The target is ribonuclease P protein component from Caldanaerobius.

Target sequence: MLHTIRLKRSDDFKNVFENGRYLSNEYFVVYYFKNGLNYNRVGFSSSKRIGKKVRRNRAKRLLKEVYRINEENIKKGYDIVLIARDGIFEVDFYKLQETFILTLKRGNLIAD

Starting antibody Fv, numbered sequentially along each chain: VH: DVQLQESGPGLVKPSQSLSLTCTVTGYSITRVYYWNWIRQFPGNELEWMGYIYDTGRTSYNPSLKSRISITRDTSKNQFFLQLNPVTTEDTATYYCARAGILDSIFDYWGQGTLVTVSA VL: DIKMTQSPSLMSASPGEKVTMTCSASSSSDALYWYQQKPRSSPKPWIYLASKLASGVPARFSGSGSGTSYSLTISSMEAEDAATYYCQQLEDNLTTFGAGTKLEIK

Backbone model:
């Protein structure tokens, strides 16, 4: 069974944005909403402020990578949307991952 | 329910400082959005001046960078424009506006406040 | 370094006519937006990401274009459509507006 599946429908994104909680920093925003399932659904987006489509896709790929690497440590039962911000290219992957873990800890999204 | 309202002096003398306040109701300025100042000149041309966003970081139009400062008071849910020094060319209607993080459209605007710079 | 050119600066249309106005940018971007402004009012979001209608915008409006060339079309002019329309581009964290197209009813 997959630990996480992709959230793709606009209505699902809208629900997380309207009804979820969020945490932010200069690299990304995380929205999260308890979904009542026994698994997570994750969506990835990028700010238009990042620039052209090629750069926006690279930014999304960084967030997909950091999520995938840390997926086992994330609590189940959440719809999660990660939005890349223009600052994401100002740090290396190690710093991005550290910030991701700390941010999710503040949201109580990290399993003990 | 989101409303933005500009306030401040309508008349400023050349070489002095222009100070405006945007009061936001119905939404916290610490939530994930960009909080902007935009002005419209007497000939109806629009100019983006800059923003402050939810983390407190600012970005300014390069044409104004030496003269502009945008700040906030999160306890009052307000953000501010300082433009110093001003000239008669700074006469305009000043708007505050909110832009989204994903698509960056300006979805809510204040009513605007006219500032005249004259001796 | 983005320059936005809107054409025409002023136009008139009779009720029922098709209206098309254009917006050209000196630099390519897919983050292009349109606003409607009526006298003594602030601009309103109208079309975002070149072609998506904002909430409450009548279906007779459409947006199209890509790269450096964009247009706003009204399939059948109505009196309430008389307004000034601004395009806006976002590129490299810089927001730039066109000079506007004033649309009048005949």
């Amino acid at each position: 069974m997959l630990h996480t599946i992709r959230l793709k429908r606009s209505d699902d994104f809208k629900n997380v944005f309207e009804n979820g909680r969020y945490l932010s920093n200069e690299y990304f925003v995380v929205y999260y909403f308890k979904n009542g399932l026994n698994y997570n659904r994750v969506g990835f987006s990028s700010s238009k402020r990042i620039g052209k489509k090629v750069r926006r896709n690279r930014a999304k790929r960084l967030l997909k990578e950091v999520y995938r690497i840390n997926e086992e440590n994330i609590k189940k039962g959440y719809d999660i949307v990660l939005i890349a911000r223009d600052g994401i290219f100002e740090v290396d992957f190690y710093k991005l991952q550290e910030t991701f873990i700390l941010t999710l800890k503040r949201g109580n999204l990290i399993a003990d | 329910d989101v409303q933005l309202q500009e306030s401040g002096p309508g008349l400023v003398k050349p070489s002095q400082s222009l100070s405006l306040t945007c009061t936001v109701t119905g939404y916290s300025i610490t939530r994930v959005y960009y909080w902007n100042w935009i002005r419209q000149f007497p000939g109806n041309e629009l100019e983006w001046m800059g923003y402050i966003y939810d983390t407190g970081r600012t970005s300014y139009n390069p044409s104004l960078k030496s003269r502009i400062s945008i700040t906030r008071d999160t306890s009052k849910n307000q953000f501010f424009l300082q433009l110093n020094p001003v000239t008669t060319e700074d006469t305009a209607t000043y708007y505050c506006a909110r832009a989204g993080i994903l698509d960056s459209i300006f979805d809510y605007w204040g009513q605007g406040t006219l500032v005249t710079v004259s001796a | 370094d983005i320059k936005m050119t809107q054409s025409p600066s002023l136009m008139s249309a009779s009720p029922g006519e098709k209206v098309t106005m254009t917006c050209s940018a000196s630099s390519s971007s897919d983050a292009l937006y349109w606003y409607q402004q009526k006298p003594r009012s602030s601009p309103k979001p109208w079309i975002y990401l070149a072609s998506k209608l904002a909430s409450g915008v009548p279906a007779r409006f459409s947006g199209s274009g890509s790269g450096t060339s964009y247009s706003l079309t009204i399939s059948s002019m109505e009196a309430e459509d008389a307004a000034t329309y601004y395009c806006q581009q976002l590129e490299d964290n810089l927001t730039t507006f066109g000079a506007g197209t004033k649309l009048e009813i005949k």

All structures are predicted, and every effect comes from comparing modelled interfaces rather than from measurement.

## Mutant 1: VH 103, VL 31 and 91

VH D103Y with VL A31Y/E91Q is predicted to make the binder much worse than the parent (the best design so far, here the starting Fv). No reliable complex is obtained. In the parent, VL Glu91 forms a salt bridge with target Lys52, while VH Asp103 and VL Ala31 graze target Lys48. Removing two acids and adding two bulky rings plausibly suits this basic patch poorly.

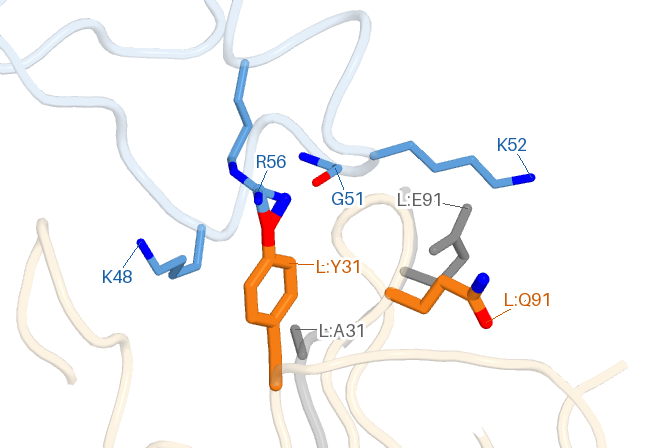
VL A31Y/E91Q near target Lys48, Lys52 and Arg56, with old side chains in gray, new ones in orange and target residues in blue. Throughout, dashed lines are the polar contacts of just the one model drawn; some don't hold up in repeat predictions, and the text doesn't count them.

## Mutant 2: VH 101 and 104

With VH I101V/S104M in place, the binder is expected to fall far short of the parent, and its placement is uncertain. VH Ile101 in CDR-H3 normally rests against target Ile83 and Arg85, with a backbone hydrogen bond to target Ser47. Valine may underfill that site, or methionine may crowd target Arg49, which VH Ser104 only brushes.

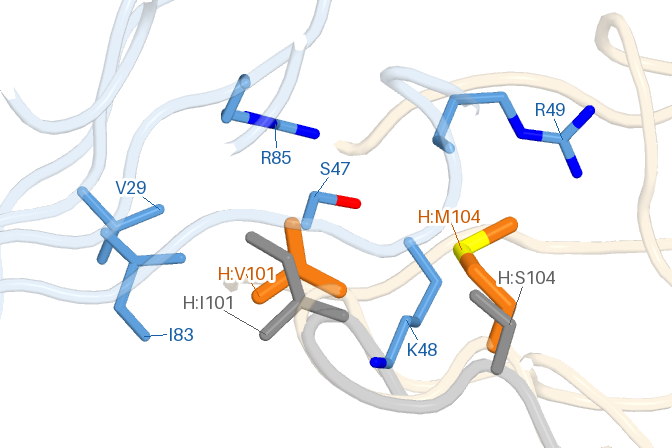
VH I101V/S104M with target Ser47, Arg49, Ile83 and Arg85.

## Mutant 3: VH 31 and 57

Checked in silico, VH R31S/R57L looks about level with the parent, which is retained. VH Ser31 gives up the arginine's hydrogen bond and most of its contact with target Tyr22. VH Leu57 trades a salt bridge to target Glu90 for packing against target Glu26. Both arginines seem dispensable, although opposing effects could cancel.

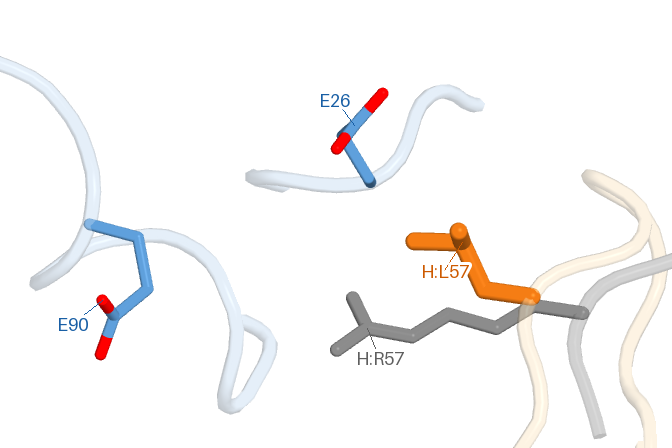
VH R57L with target Glu26 and Glu90.

## Mutant 4: VH 101, VL 30

When VH I101N and VL D30G are present, the modelled hold on the target loosens. VH Asn101 keeps the backbone bond to target Ser47 and hydrogen-bonds to target Arg85, but neither it nor VH Leu102 now packs against target Ile83. VL Gly30 loses the aspartate's salt bridge to target Arg56. The new polar contact apparently cannot offset these losses.

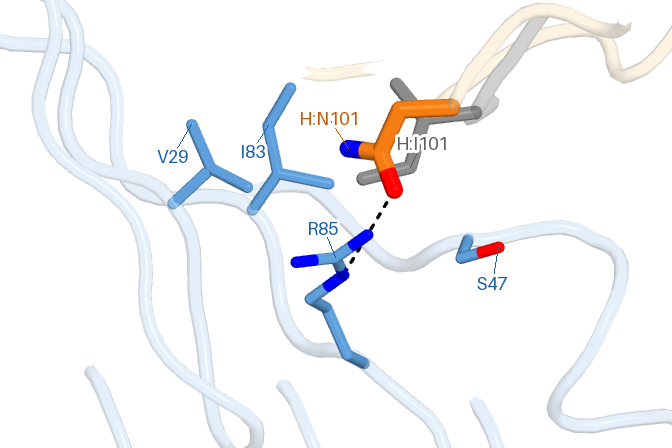
VH I101N with target Ser47, Ile83 and Arg85.

## Mutant 5: VH 102 and 103

Against the parent, VH L102I/D103P is predicted to leave a far poorer binder, with no dependable binding mode. In the parent, VH Leu102 lies against target Phe17 and Ile83, and its backbone bonds to that of target Lys48. A β-branched residue followed by proline could distort this stretch of CDR-H3, and the acid beside target Lys48 also disappears.

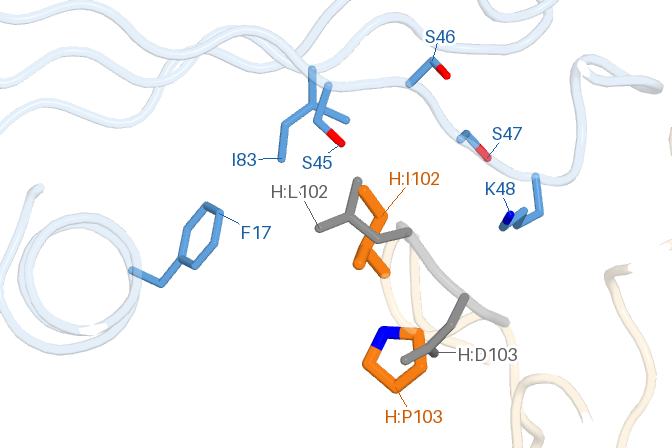
VH L102I/D103P with target Phe17, Lys48 and Ile83.

## Mutant 6: VH 105, VL 31

VH I105Y with VL A31T improves predicted binding, and this mutant becomes the parent. VL Thr31 packs against target Lys48, which alanine hardly reached, so a modest increase in size may fill a gap. Neither residue at VH 105 makes a persistent target contact, so any contribution there is presumably indirect. The two swaps are not tested separately.

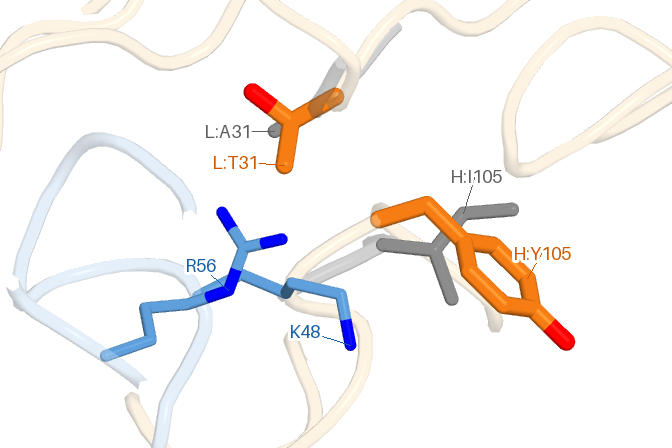
VL A31T and VH I105Y with target Lys48 and Arg56.

## Mutant 7: VH 57 and 101

Carrying VH R57Q/I101W, the binder appears to underperform the parent badly in the prediction, which gives no trustworthy pose. In this parent, VH Arg57 pairs with target Glu26, and VH Ile101 fits against target Val29, Ile83 and Arg85. Because VH Arg57 was replaced in mutant 3 without evident cost, the bulky tryptophan is the likelier cause.

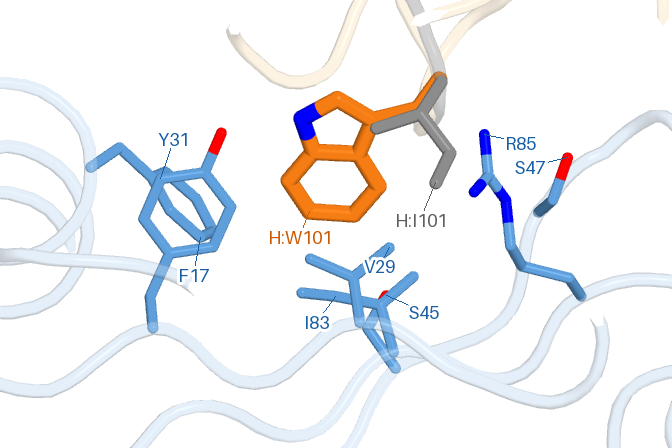
VH I101W with target Val29, Tyr31, Ile83 and Arg85.

## Mutant 8: VH 101 and 104

In silico, VH I101K/S104N looks like a downgrade. VH Lys101 still contacts target Ile83 but shifts from target Val29 and Arg85 toward Phe17 and Tyr31, while VH Leu102 loses target Phe17. VH Asn104 hydrogen-bonds to target Arg49, as does the backbone of VH 100, 101 and 103. These bonds seem not to repay disturbed packing and a positive charge among nonpolar groups.

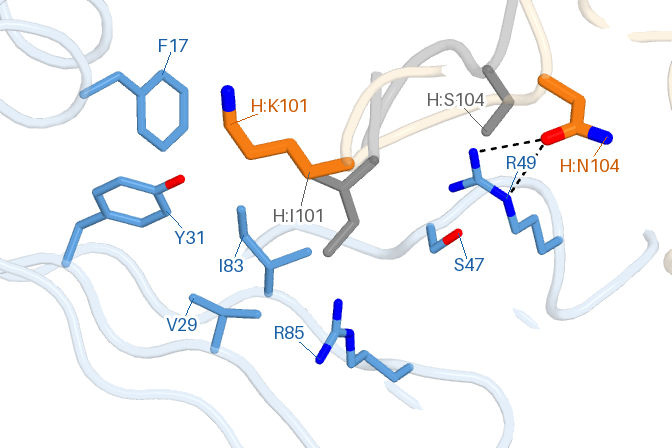
VH I101K/S104N with target Phe17, Tyr31, Arg49 and Ile83.

## Mutant 9: VH 53 and 104

Provided VH Y53D/S104G is present, the hold on the target is expected to tighten, and both swaps are carried forward. VH Asp53 in CDR-H2 replaces packing against target Arg85 with a salt bridge, while VH Gly104 eases away from target Arg49. The charge pairing may explain the gain, which comes despite lost contacts from VH Tyr51, Arg57 and Leu102 to target Arg49, Glu26 and Phe17, respectively.

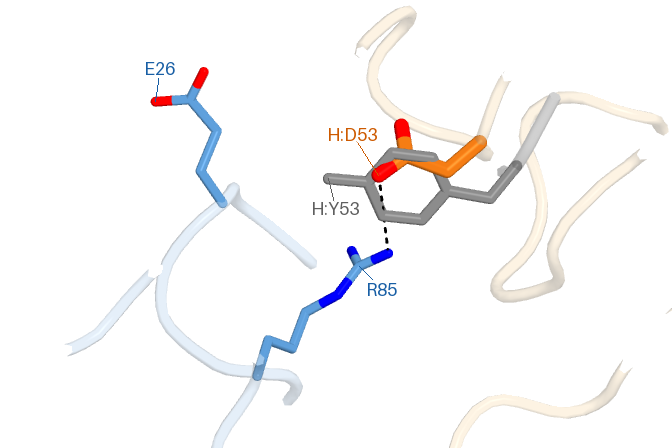
VH Y53D with target Glu26 and Arg85.

## Mutant 10: VH 34, VL 49 and 93

Relative to the parent, VH Y34R with VL L49Y/N93R is predicted to give a much weaker binder, and no credible complex emerges. VH Tyr34 ordinarily packs against target Arg49 and hydrogen-bonds to target Arg85 and Asp86, while VL Asn93 bonds to target Arg49. Arginines here would probably be repelled. VL Leu49 only skims target Lys48, and the effect of tyrosine there is unresolved.

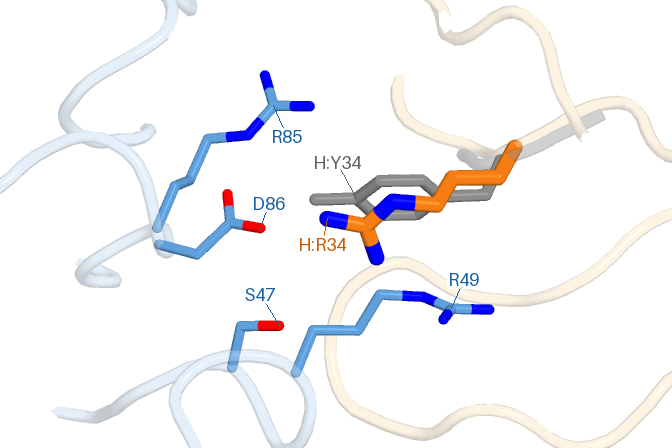
VH Y34R with target Arg49, Arg85 and Asp86.

## Mutant 11: VH 51 and 54

VH Y51Q/D54K makes predicted binding far worse and leaves the pose undetermined. The parent's VH Asp54 hydrogen-bonds to target Ser24 and forms a salt bridge with target Arg85, so lysine would turn attraction into repulsion. VH Tyr51 has only glancing contact with target Arg49 and Asp86, but its ring could also support the binder's own structure.

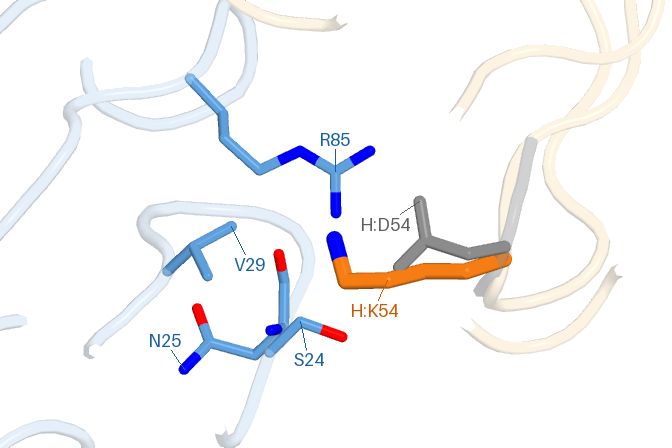
VH D54K, laid onto the parent's pose, with target Ser24 and Arg85.

## Mutant 12: VH 51, VL 90

With VH Y51R and VL L90F in place, the modelled binder trails the parent by a wide margin and cannot be placed with confidence. VL Leu90 in CDR-L3 normally nestles against target Lys48 and Arg49, where a rigid phenyl ring may not fit. VH Arg51 would also bring a positive charge close to target Arg49.

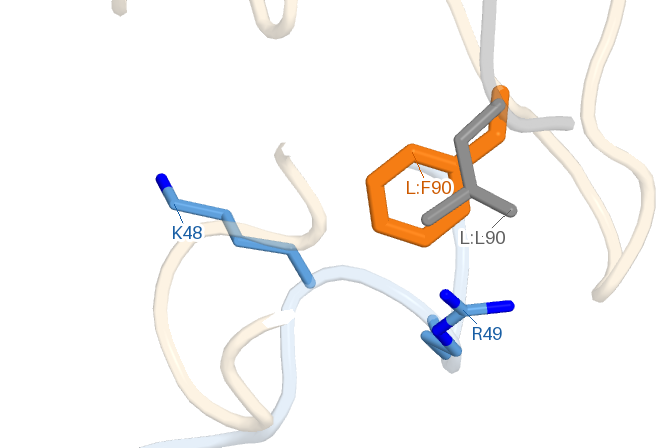
VL L90F with target Lys48 and Arg49.

## Mutant 13: VH 54, VL 90

Assessed computationally, VH D54V with VL L90V is a large step down, again without a reliable pose. Valine at VH 54 can reproduce neither the hydrogen bond to target Ser24 nor the salt bridge to target Arg85. At VL 90, it may be too short to cover the aliphatic stems of target Lys48 and Arg49.

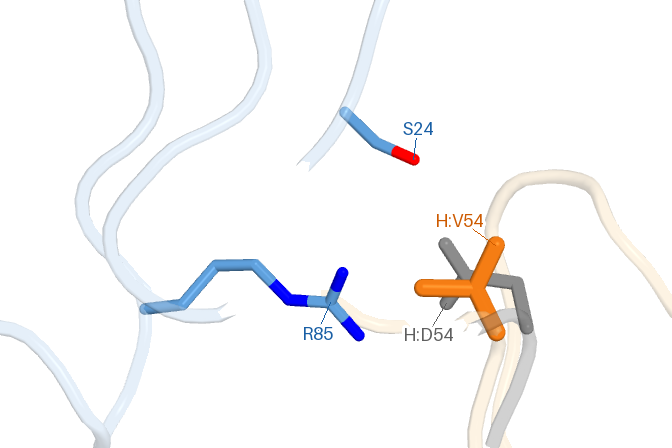
VH D54V, laid onto the parent's pose, with target Ser24 and Arg85.

## Mutant 14: VH 59, VL 91 and 95

When VH S59Y and VL E91D/T95D are present, the predicted grip strengthens, and the mutant becomes the parent. VL Asp95 forms a salt bridge with target Arg49 where threonine had no lasting contact, and VL Asp91 preserves the bridge to target Lys52. VH 59 stays without steady contact. VH Tyr51 regains its packing on target Arg49, and the backbone pairing with target Lys48 passes from VH Leu102 to Ile101. The added acid is a plausible but unisolated source of the gain.

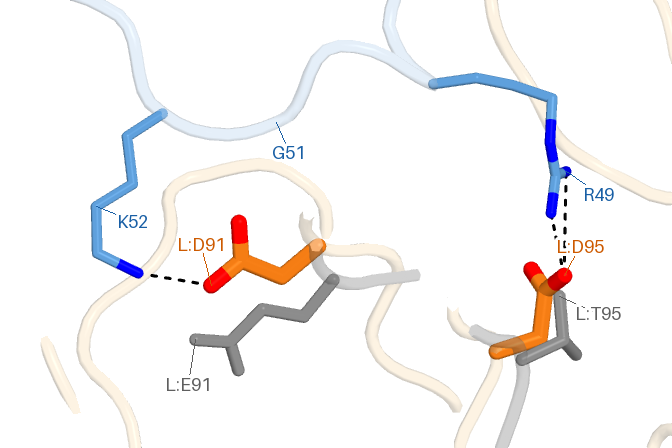
VL E91D/T95D with target Arg49 and Lys52.

## Mutant 15: VH 51 and 54, VL 90

Against the parent, VH Y51R/D54G with VL L90T is predicted to leave a much poorer binder. VH Arg51 sits close to the like-charged target Arg49, VH Gly54 abandons target Ser24 and Arg85, and VL Thr90 keeps target Arg49 but loses Lys48. VH Tyr34 also switches its hydrogen bond from target Arg85 to Ser47. Repulsion and lost anchoring probably outweigh the few new contacts.

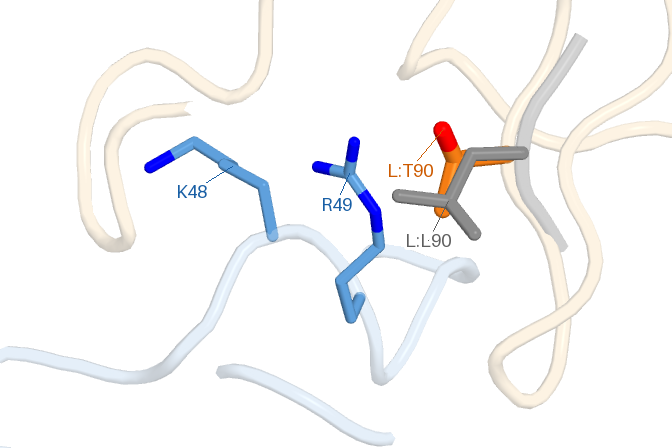
VL L90T with target Lys48 and Arg49.

## Mutant 16: VH 53, VL 95

VH D53Y with VL D95W sharply worsens predicted binding, and no convincing complex results. The swaps remove the acids that pair with target Arg85 and Arg49, respectively. Earlier parents docked with VH Tyr53, so the large tryptophan at VL 95, or the combined loss of charge, more likely explains the severity.

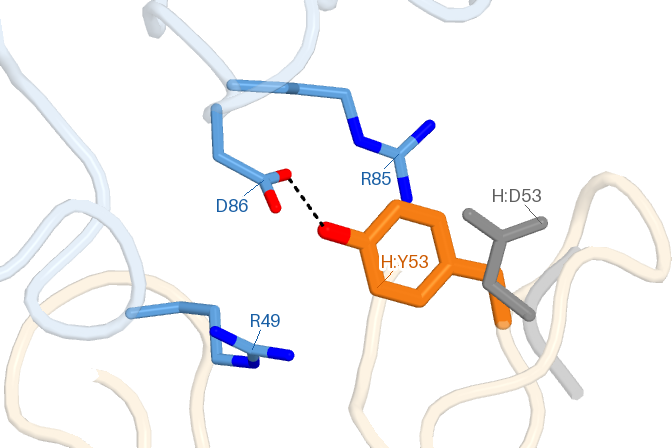
VH D53Y with target Arg49, Arg85 and Asp86.

## Mutant 17: VH 51 and 102

With VH Y51F/L102F in place, the binder is expected to underperform the parent. VH Phe51 packs against target Arg49 much as tyrosine does. VH Phe102 keeps target Phe17 but loses leucine's contact with target Ile83 and its backbone bond to target Lys48. A poorer fit at VH 102 is the more visible explanation, though the missing hydroxyl at VH 51 may matter too.

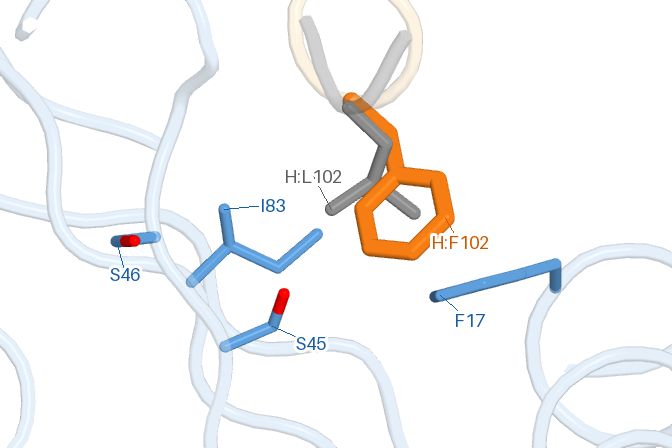
VH L102F with target Phe17 and Ile83.

## Mutant 18: VH 33, VL 92

Checked in silico, VH Y33A with VL D92E looks like an upgrade, and both swaps are kept. The longer VL Glu92 packs against target Arg55, whereas aspartate only brushed target residues 49 to 51. VH Ala33 just reaches target Arg85, where tyrosine had no stable contact. VH Arg57 regains its bridge to target Glu90, VH Ile101 returns to target Val29, and VH Leu102 resumes the backbone pairing with target Lys48. This reseating may contribute, but neither swap can be credited alone.

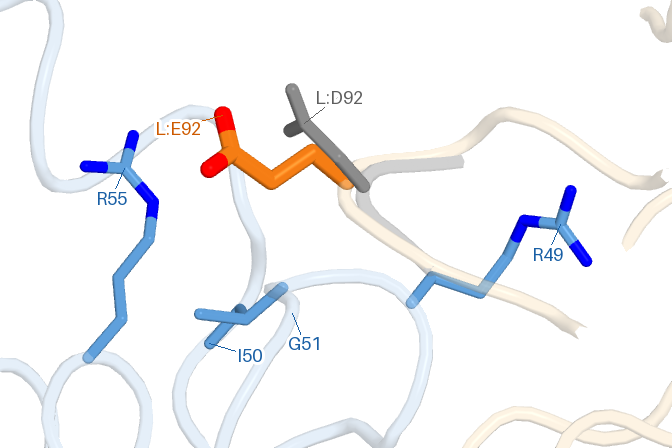
VL D92E with target Arg49, Gly51 and Arg55.

## Final design and target preferences

Mutant 18 is the best design overall, with a confidently modelled interface and far better predicted binding than the starting Fv. It carries VH Y33A/Y53D/S59Y/S104G/I105Y and VL A31T/E91D/D92E/T95D.

Final sequence: VH: DVQLQESGPGLVKPSQSLSLTCTVTGYSITRVAYWNWIRQFPGNELEWMGYIDDTGRTYYNPSLKSRISITRDTSKNQFFLQLNPVTTEDTATYYCARAGILDGYFDYWGQGTLVTVSA VL: DIKMTQSPSLMSASPGEKVTMTCSASSSSDTLYWYQQKPRSSPKPWIYLASKLASGVPARFSGSGSGTSYSLTISSMEAEDAATYYCQQLDENLDTFGAGTKLEIK

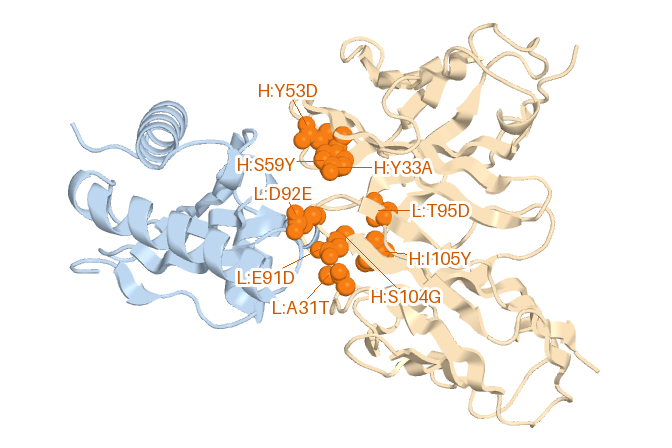
The final complex, with the target in pale blue, the binder in pale orange and side chains that differ from the start as orange spheres.

The predictions favor acids facing this target's basic residues: VH Asp53 and Asp54 at target Arg85, VL Asp95 at target Arg49, VL Asp91 at target Lys52 and VL Asp30 at target Arg56, with VL Glu92 beside target Arg55. They also favor medium-sized aliphatic side chains, with VH Ile101 and Leu102 on the patch around target Phe17, Val29 and Ile83, and VL Leu90 against target Lys48 and Arg49. VH Tyr34 and Tyr51 lie against target Arg49, and the small VL Thr31 suits target Lys48. VH Arg31 and Arg57 appear more negotiable.

The models argue against positive charge near target Arg49 or Arg85, removal of the paired acids, and changes in the size, shape or polarity of VH Ile101, VH Leu102 or VL Leu90. Because every mutant combines swaps, these preferences for individual positions remain inferences.